# Design review of a minibinder against a Paracoccaceae phage head-tail joining protein

The starting design is a 71-residue minibinder built from a sheet of strands followed by a helix. It has no reliably predicted position on its target, a phage head-tail joining protein from Paracoccaceae. All structures and binding effects described here are computed, and none has been measured.

Target sequence: MGLREIATRLIGTHGRAVTVQREPPGTPDGYGGVNPGTWTDYPATAATTLFDEELAAIAGGLMEAGDLRLCVAAEGLAITPEVGDRVVAEGETYRVIRVTTHGTDGSAAYYELQVRRDPVA

Starting design: SDEEKEAYIVPYKTAEGEEFLMFLIVTRKDGKIKYTLIDPDDNEYEFDSFEALKKKVDELKEKIEEEAKKR

Modelled complex:
Amino acid sequence: MGLREIATRLIGTHGRAVTVQREPPGTPDGYGGVNPGTWTDYPATAATTLFDEELAAIAGGLMEAGDLRLCVAAEGLAITPEVGDRVVAEGETYRVIRVTTHGTDGSAAYYELQVRRDPVA
Amino acid sequence: SDEEKEAYIVPYKTAEGEEFLMFLIVTRKDGKIKYTLIDPDDNEYEFDSFEALKKKVDELKEKIEEEAKKR
């Protein structure tokens, strides 16, 4: 059983539904400028990532303010997340500021996203 | 009925760079915390304390390192 299948199963079973949003390139407006594109929704499944140094924070119920780290299952997600994409989770909107792809044998299993609360949301 | 659950991914990368996932479910009910750890082989372990959880996570990492070397 490969990492992709494990991530799909664990994130799919125990994670939560999120939406990855992508703003497509603008289209020419006929005056030398561009009309901005409409954000497109891509459904996904994700869970919060914890590293060793963060495990103890769970016992106290504390999370650091600012950035979160999410693991998003690659299976079922129609795009590869990029910096500048948005993630909507439980009514909160975040901007993706870093993407790390995790996988074996050249295939993506899950994406690790560093996300930051969007102040406009 | 007043049960709250939060699920987390606990990634682990071996010295040789192989990646594994564990899953941690934290359940809060009636002021008590229960930890449910799921290893890469889908085995479940339950703990009443963070110390017991951390010890098991460390044990599983050692086991993962040993099995990665067999391949």

Each candidate makes one substitution in the template, meaning the best design so far, and is compared with it.

Candidate 1. Phe50 to Leu replaces an aromatic ring in the binder's helix with a smaller, branched side chain. With the complex unsettled, Phe50 has no contacts that can be assigned. Predicted binding is about the same. The binder still finds no definite position, so this says little about the site, and Phe50 stays.

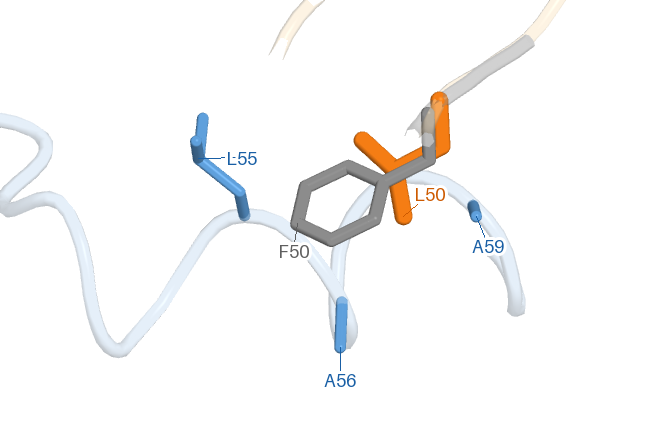
Phe50 to Leu near target Leu55, Ala56 and Ala59, with the old side chain in gray, the new one in orange and target residues in blue. Only one of the repeated predictions is pictured each time, with dashes for its possible hydrogen bonds; only those that persist from model to model count as bonds in the text.

Candidate 2. Ile33 to Phe enlarges a hydrophobic residue in the binder's third strand, again with no known target partner. The model sees essentially no change in binding. The placement remains uncertain, and the template keeps Ile33.

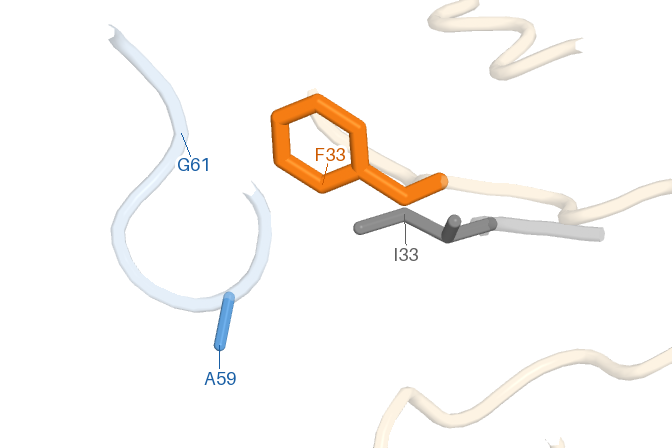
Ile33 to Phe, shown with target Ala59 and Gly61.

Candidate 3. Ile38 to Thr puts a smaller, more polar residue farther along that strand, where no contacts can yet be assigned. This candidate is predicted to bind about as well as the template. It is no more firmly placed, and Ile38 is retained.

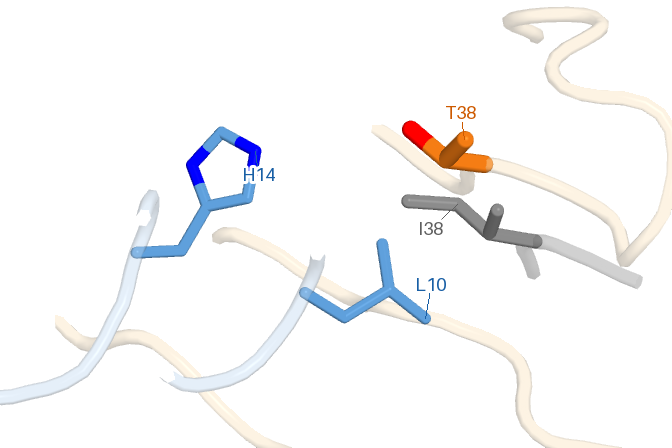
Ile38 to Thr, shown with target Leu10 and His14.

Candidate 4. Glu19 to Ile exchanges a negative charge in the binder's second strand for a hydrocarbon side chain. Glu19 has no established partner. The candidate is predicted to bind far better. The complex now takes a defined shape, with Ile19 against target Leu3 and His102. Isoleucine can probably bury itself there, whereas glutamate would pay heavily for shedding its water. This becomes the template.

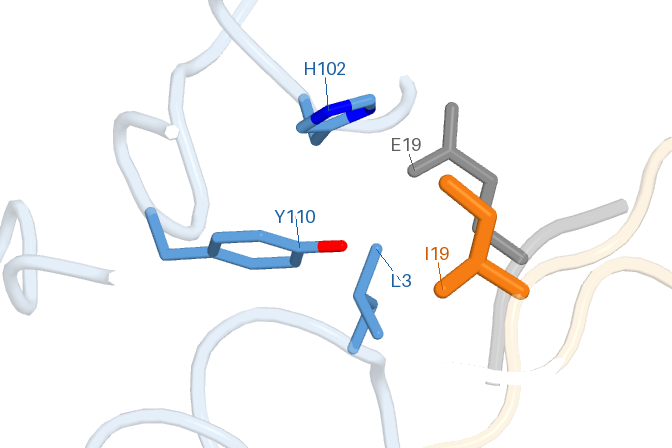
Glu19 to Ile, shown with target Leu3, His102 and Tyr110.

Candidate 5. Phe50 to Met alters a binder residue that now rests on target Leu55, Ala56 and Ala59. Predicted binding holds roughly level. Methionine keeps Leu55 and Ala59 but loses Ala56, suggesting that this helical patch accepts a sizeable nonpolar group without requiring a ring. The template is unchanged.

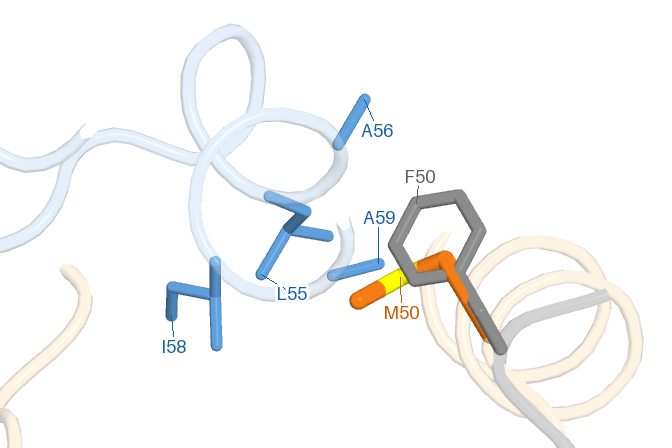
Phe50 to Met, shown with target Leu55, Ala56, Ile58 and Ala59.

Candidate 6. Met22 to Phe adds bulk in the second strand, where methionine only grazes target Leu10. The result is predicted to bind far worse. Phe22 makes no lasting target contact, and binder Pro40 loses its packing on target Ile6. The rigid ring may disturb the binder's own packing and shift nearby parts of the interface. Met22 stays.

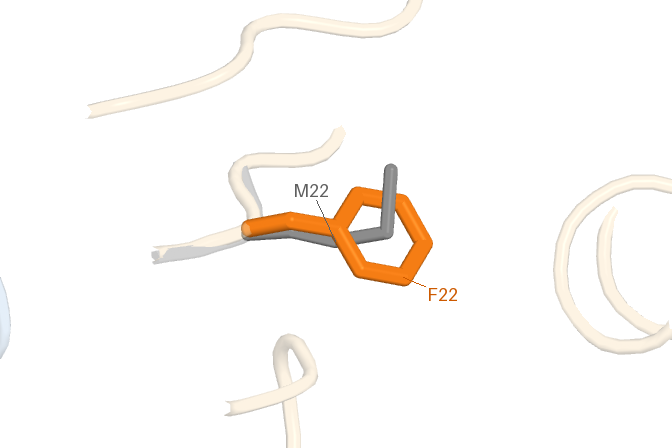
Met22 to Phe, with no target residue near enough to draw.

Candidate 7. Lys5 to Arg preserves a positive charge in the binder's first strand, at a position with no consistent target contact. This candidate is predicted to bind better. Arginine makes no consistent contact either, so the interface contacts do not explain the gain. Arg5 joins Ile19 in the template.

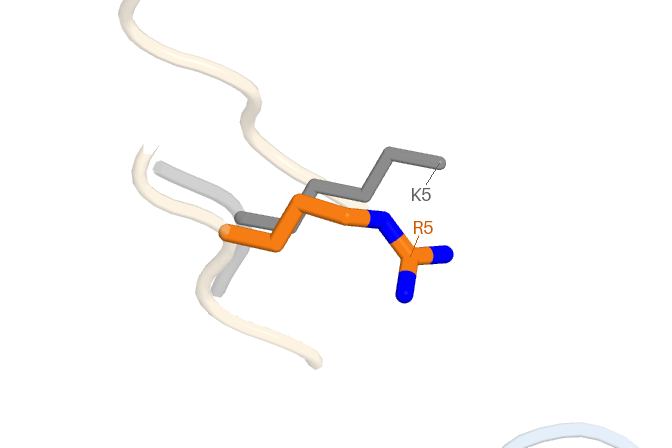
Lys5 to Arg, with no target residue near enough to draw.

Candidate 8. Ile19 to Glu restores the original charge at a binder position now nestled against target Leu3, His102 and Tyr110. The reversal is predicted to bind far worse, and the complex loses its defined arrangement. Together with candidate 4, this points to nonpolar packing here as an anchor whose loss Arg5 cannot offset. Ile19 is kept.

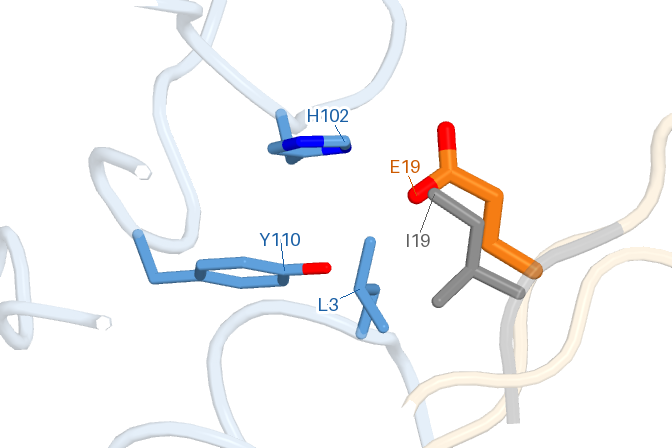
Ile19 to Glu, shown with target Leu3, His102 and Tyr110.

Candidate 9. Leu21 to Ala shortens a second-strand side chain that lies against target Leu3, Ile6, Ala7 and Tyr110. Predicted binding falls sharply, and the binder can no longer be placed with confidence. A lone methyl group probably cannot fill the hydrophobic space between the target's helix and Tyr110. The template retains Leu21.

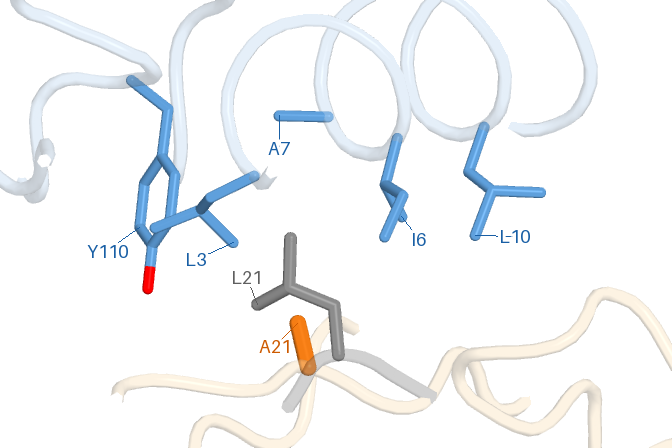
Leu21 to Ala, shown with target Leu3, Ile6, Ala7, Leu10 and Tyr110.

Candidate 10. Tyr35 to Met removes a third-strand ring that only brushes target Ile58 and Ala59. The model predicts much worse binding. Met35 has no persistent target contact, and binder Phe50 trades target Ala56 for Ile58. The loss is large for so light a contact, so the ring may also support the binder's local structure. Tyr35 stays.

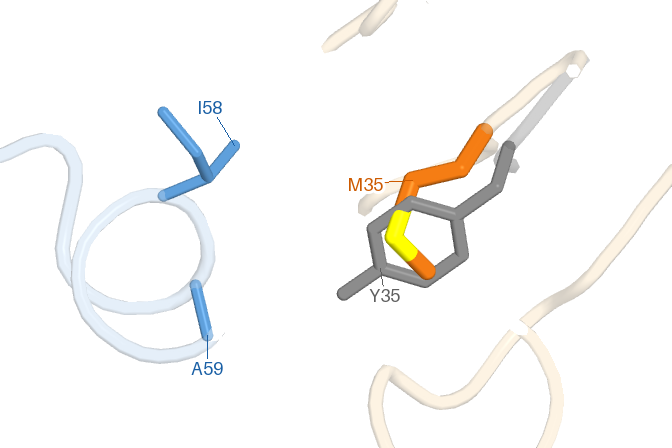
Tyr35 to Met, shown with target Ile58 and Ala59.

Candidate 11. Leu21 to Pro places a backbone-constraining ring at the binder position that meets target Leu3, Ile6, Ala7 and Tyr110. It is predicted to bind far worse, with no dependable placement. Like alanine, proline lacks leucine's reach, and it may also distort the strand because it has no backbone NH for hydrogen bonding. Leu21 remains.

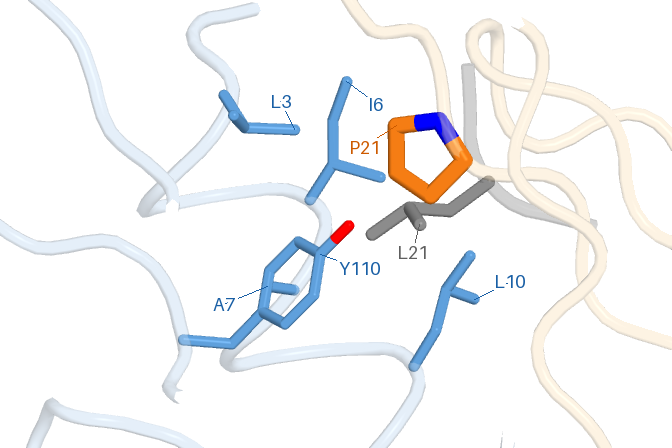
Leu21 to Pro, shown with target Leu3, Ile6, Ala7, Leu10 and Tyr110.

Candidate 12. Phe23 to Ala removes a second-strand ring that contacts target Leu10, His14 and Ala47. Little changes in predicted binding. Ala23 keeps only His14, and binder Leu21 and Pro40 both lose target Ile6. However, binder Glu6 gains a salt bridge to target Arg16, binder Ala7 meets His14, and binder Ile9 reaches Leu10. These new contacts may offset the losses. The template keeps Phe23.

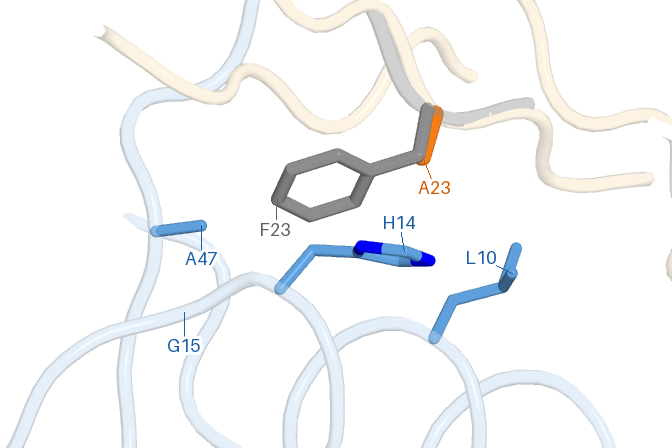
Phe23 to Ala, shown with target Leu10, His14, Gly15 and Ala47.

Candidate 13. Tyr35 to Phe deletes the hydroxyl from the binder ring that skims target Ile58 and Ala59. The two designs are predicted to bind about equally well. Phe35 packs against Ala59. Read alongside the methionine result, this suggests that the ring matters and the hydroxyl is dispensable. Tyr35 stays in the template.

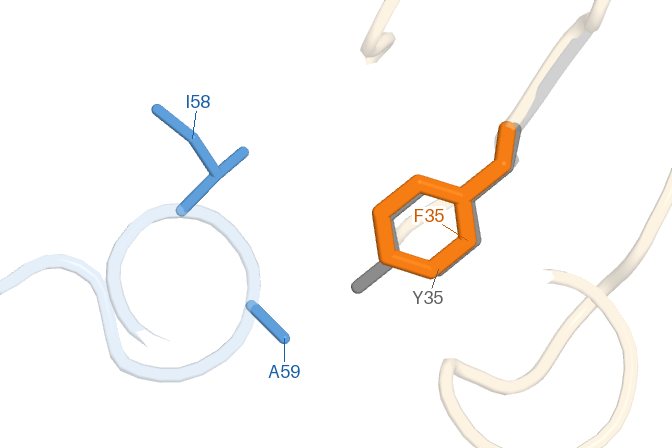
Tyr35 to Phe, shown with target Ile58 and Ala59.

Candidate 14. Met22 to Phe is tried again, this time with Arg5 present and methionine still at the fringe of target Leu10. It is predicted to bind worse. Phe22 makes the same glancing contact, so the contacts offer no explanation, although a poor fit within the binder would be consistent with both attempts. Met22 is retained.

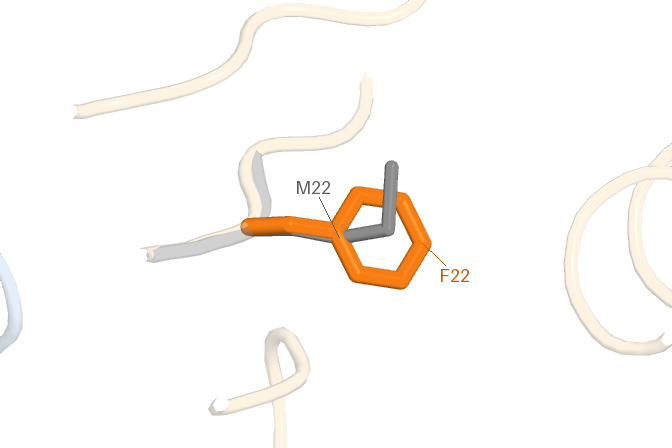
Met22 to Phe in the Arg5 template, with no target residue near enough to draw.

Candidate 15. Phe23 to Leu puts a medium-sized aliphatic group in place of the binder ring on target Leu10, His14 and Ala47. Predicted binding is worse. Leu23 holds only His14. Binder Leu21 shifts from target Ile6 to Leu10, Pro40 loses Ile6, and Ile38 loses His14. Since alanine is tolerated, size alone is not the explanation. Leucine may give up the ring's contacts without allowing the compensating ones seen with alanine. Phe23 stays.

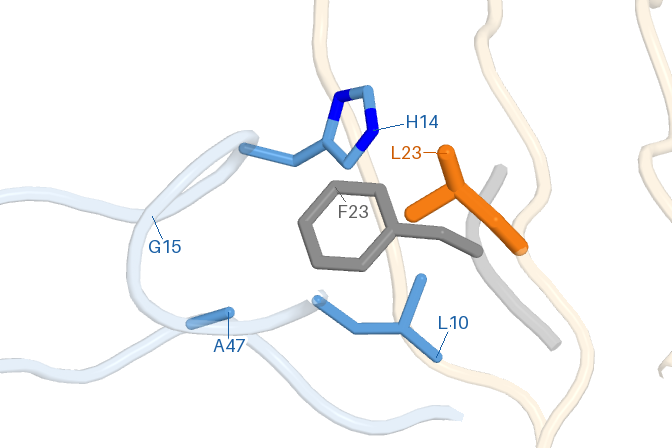
Phe23 to Leu, shown with target Leu10, His14, Gly15 and Ala47.

Candidate 16. Ala7 to His introduces a polar ring in the binder's first strand, where alanine makes only faint contact with target His14 and Thr48. The candidate is predicted to bind better. His7 forms a hydrogen bond with the backbone of target His14, and binder Ile38 gains packing on target Leu10. Histidine probably helps by reaching a backbone group at the end of the target's helix, which alanine's methyl cannot bond with. His7 is carried forward.

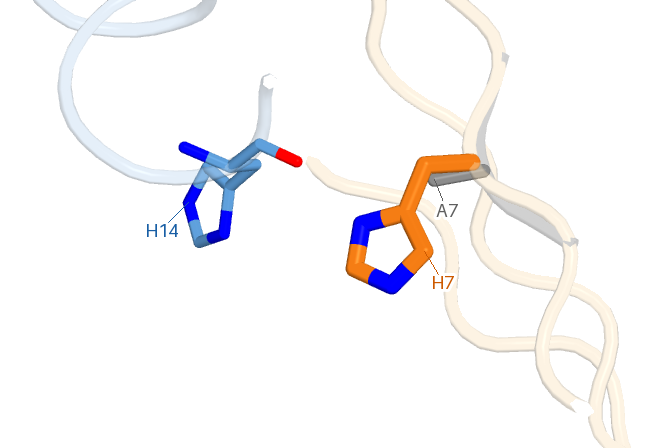
Ala7 to His, shown with target His14.

The best design overall is candidate 16, which combines Glu19 to Ile, Lys5 to Arg and Ala7 to His. It is predicted to bind far better than the starting design, with a confidently modelled interface.

Final design: SDEEREHYIVPYKTAEGEIFLMFLIVTRKDGKIKYTLIDPDDNEYEFDSFEALKKKVDELKEKIEEEAKKR

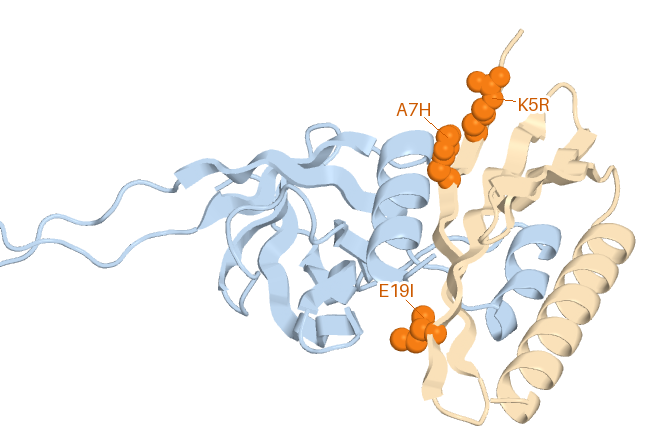
The whole final complex, with the target in pale blue, the binder in pale orange and side chains that differ from the start as orange spheres.

Against this target, the predictions chiefly favor hydrophobic side chains along the binder's second strand. Ile19 covers target Leu3, His102 and Tyr110, while Leu21 covers Leu3, Ile6, Ala7 and Tyr110. Phe23 extends this surface to target Leu10, His14 and Ala47, though alanine can replace it as other contacts rearrange. Near target Leu55 to Ala59, the predictions favor a large nonpolar residue, Phe or Met, at binder position 50 and an aromatic ring at 35. They also favor a hydrogen-bonding histidine at binder position 7 and, for unclear reasons, arginine at 5.

Other modelled contacts have not been tested by substitution in a well-defined complex. Binder residues 8 to 11 run alongside target residues 47 to 52, with Ile9 forming backbone hydrogen bonds to Thr48 and Leu50, as paired strands do. Binder Ile38, Pro40, Val26 and Val57 add nonpolar packing. Binder Asp42 and Lys61 form salt bridges with target Arg9 and Asp52, respectively, and binder Arg28 hydrogen-bonds to the backbone of target Ile58.

The binder residues that the predictions argue against are glutamate at 19, alanine or proline at 21, phenylalanine at 22, leucine at 23 and methionine at 35.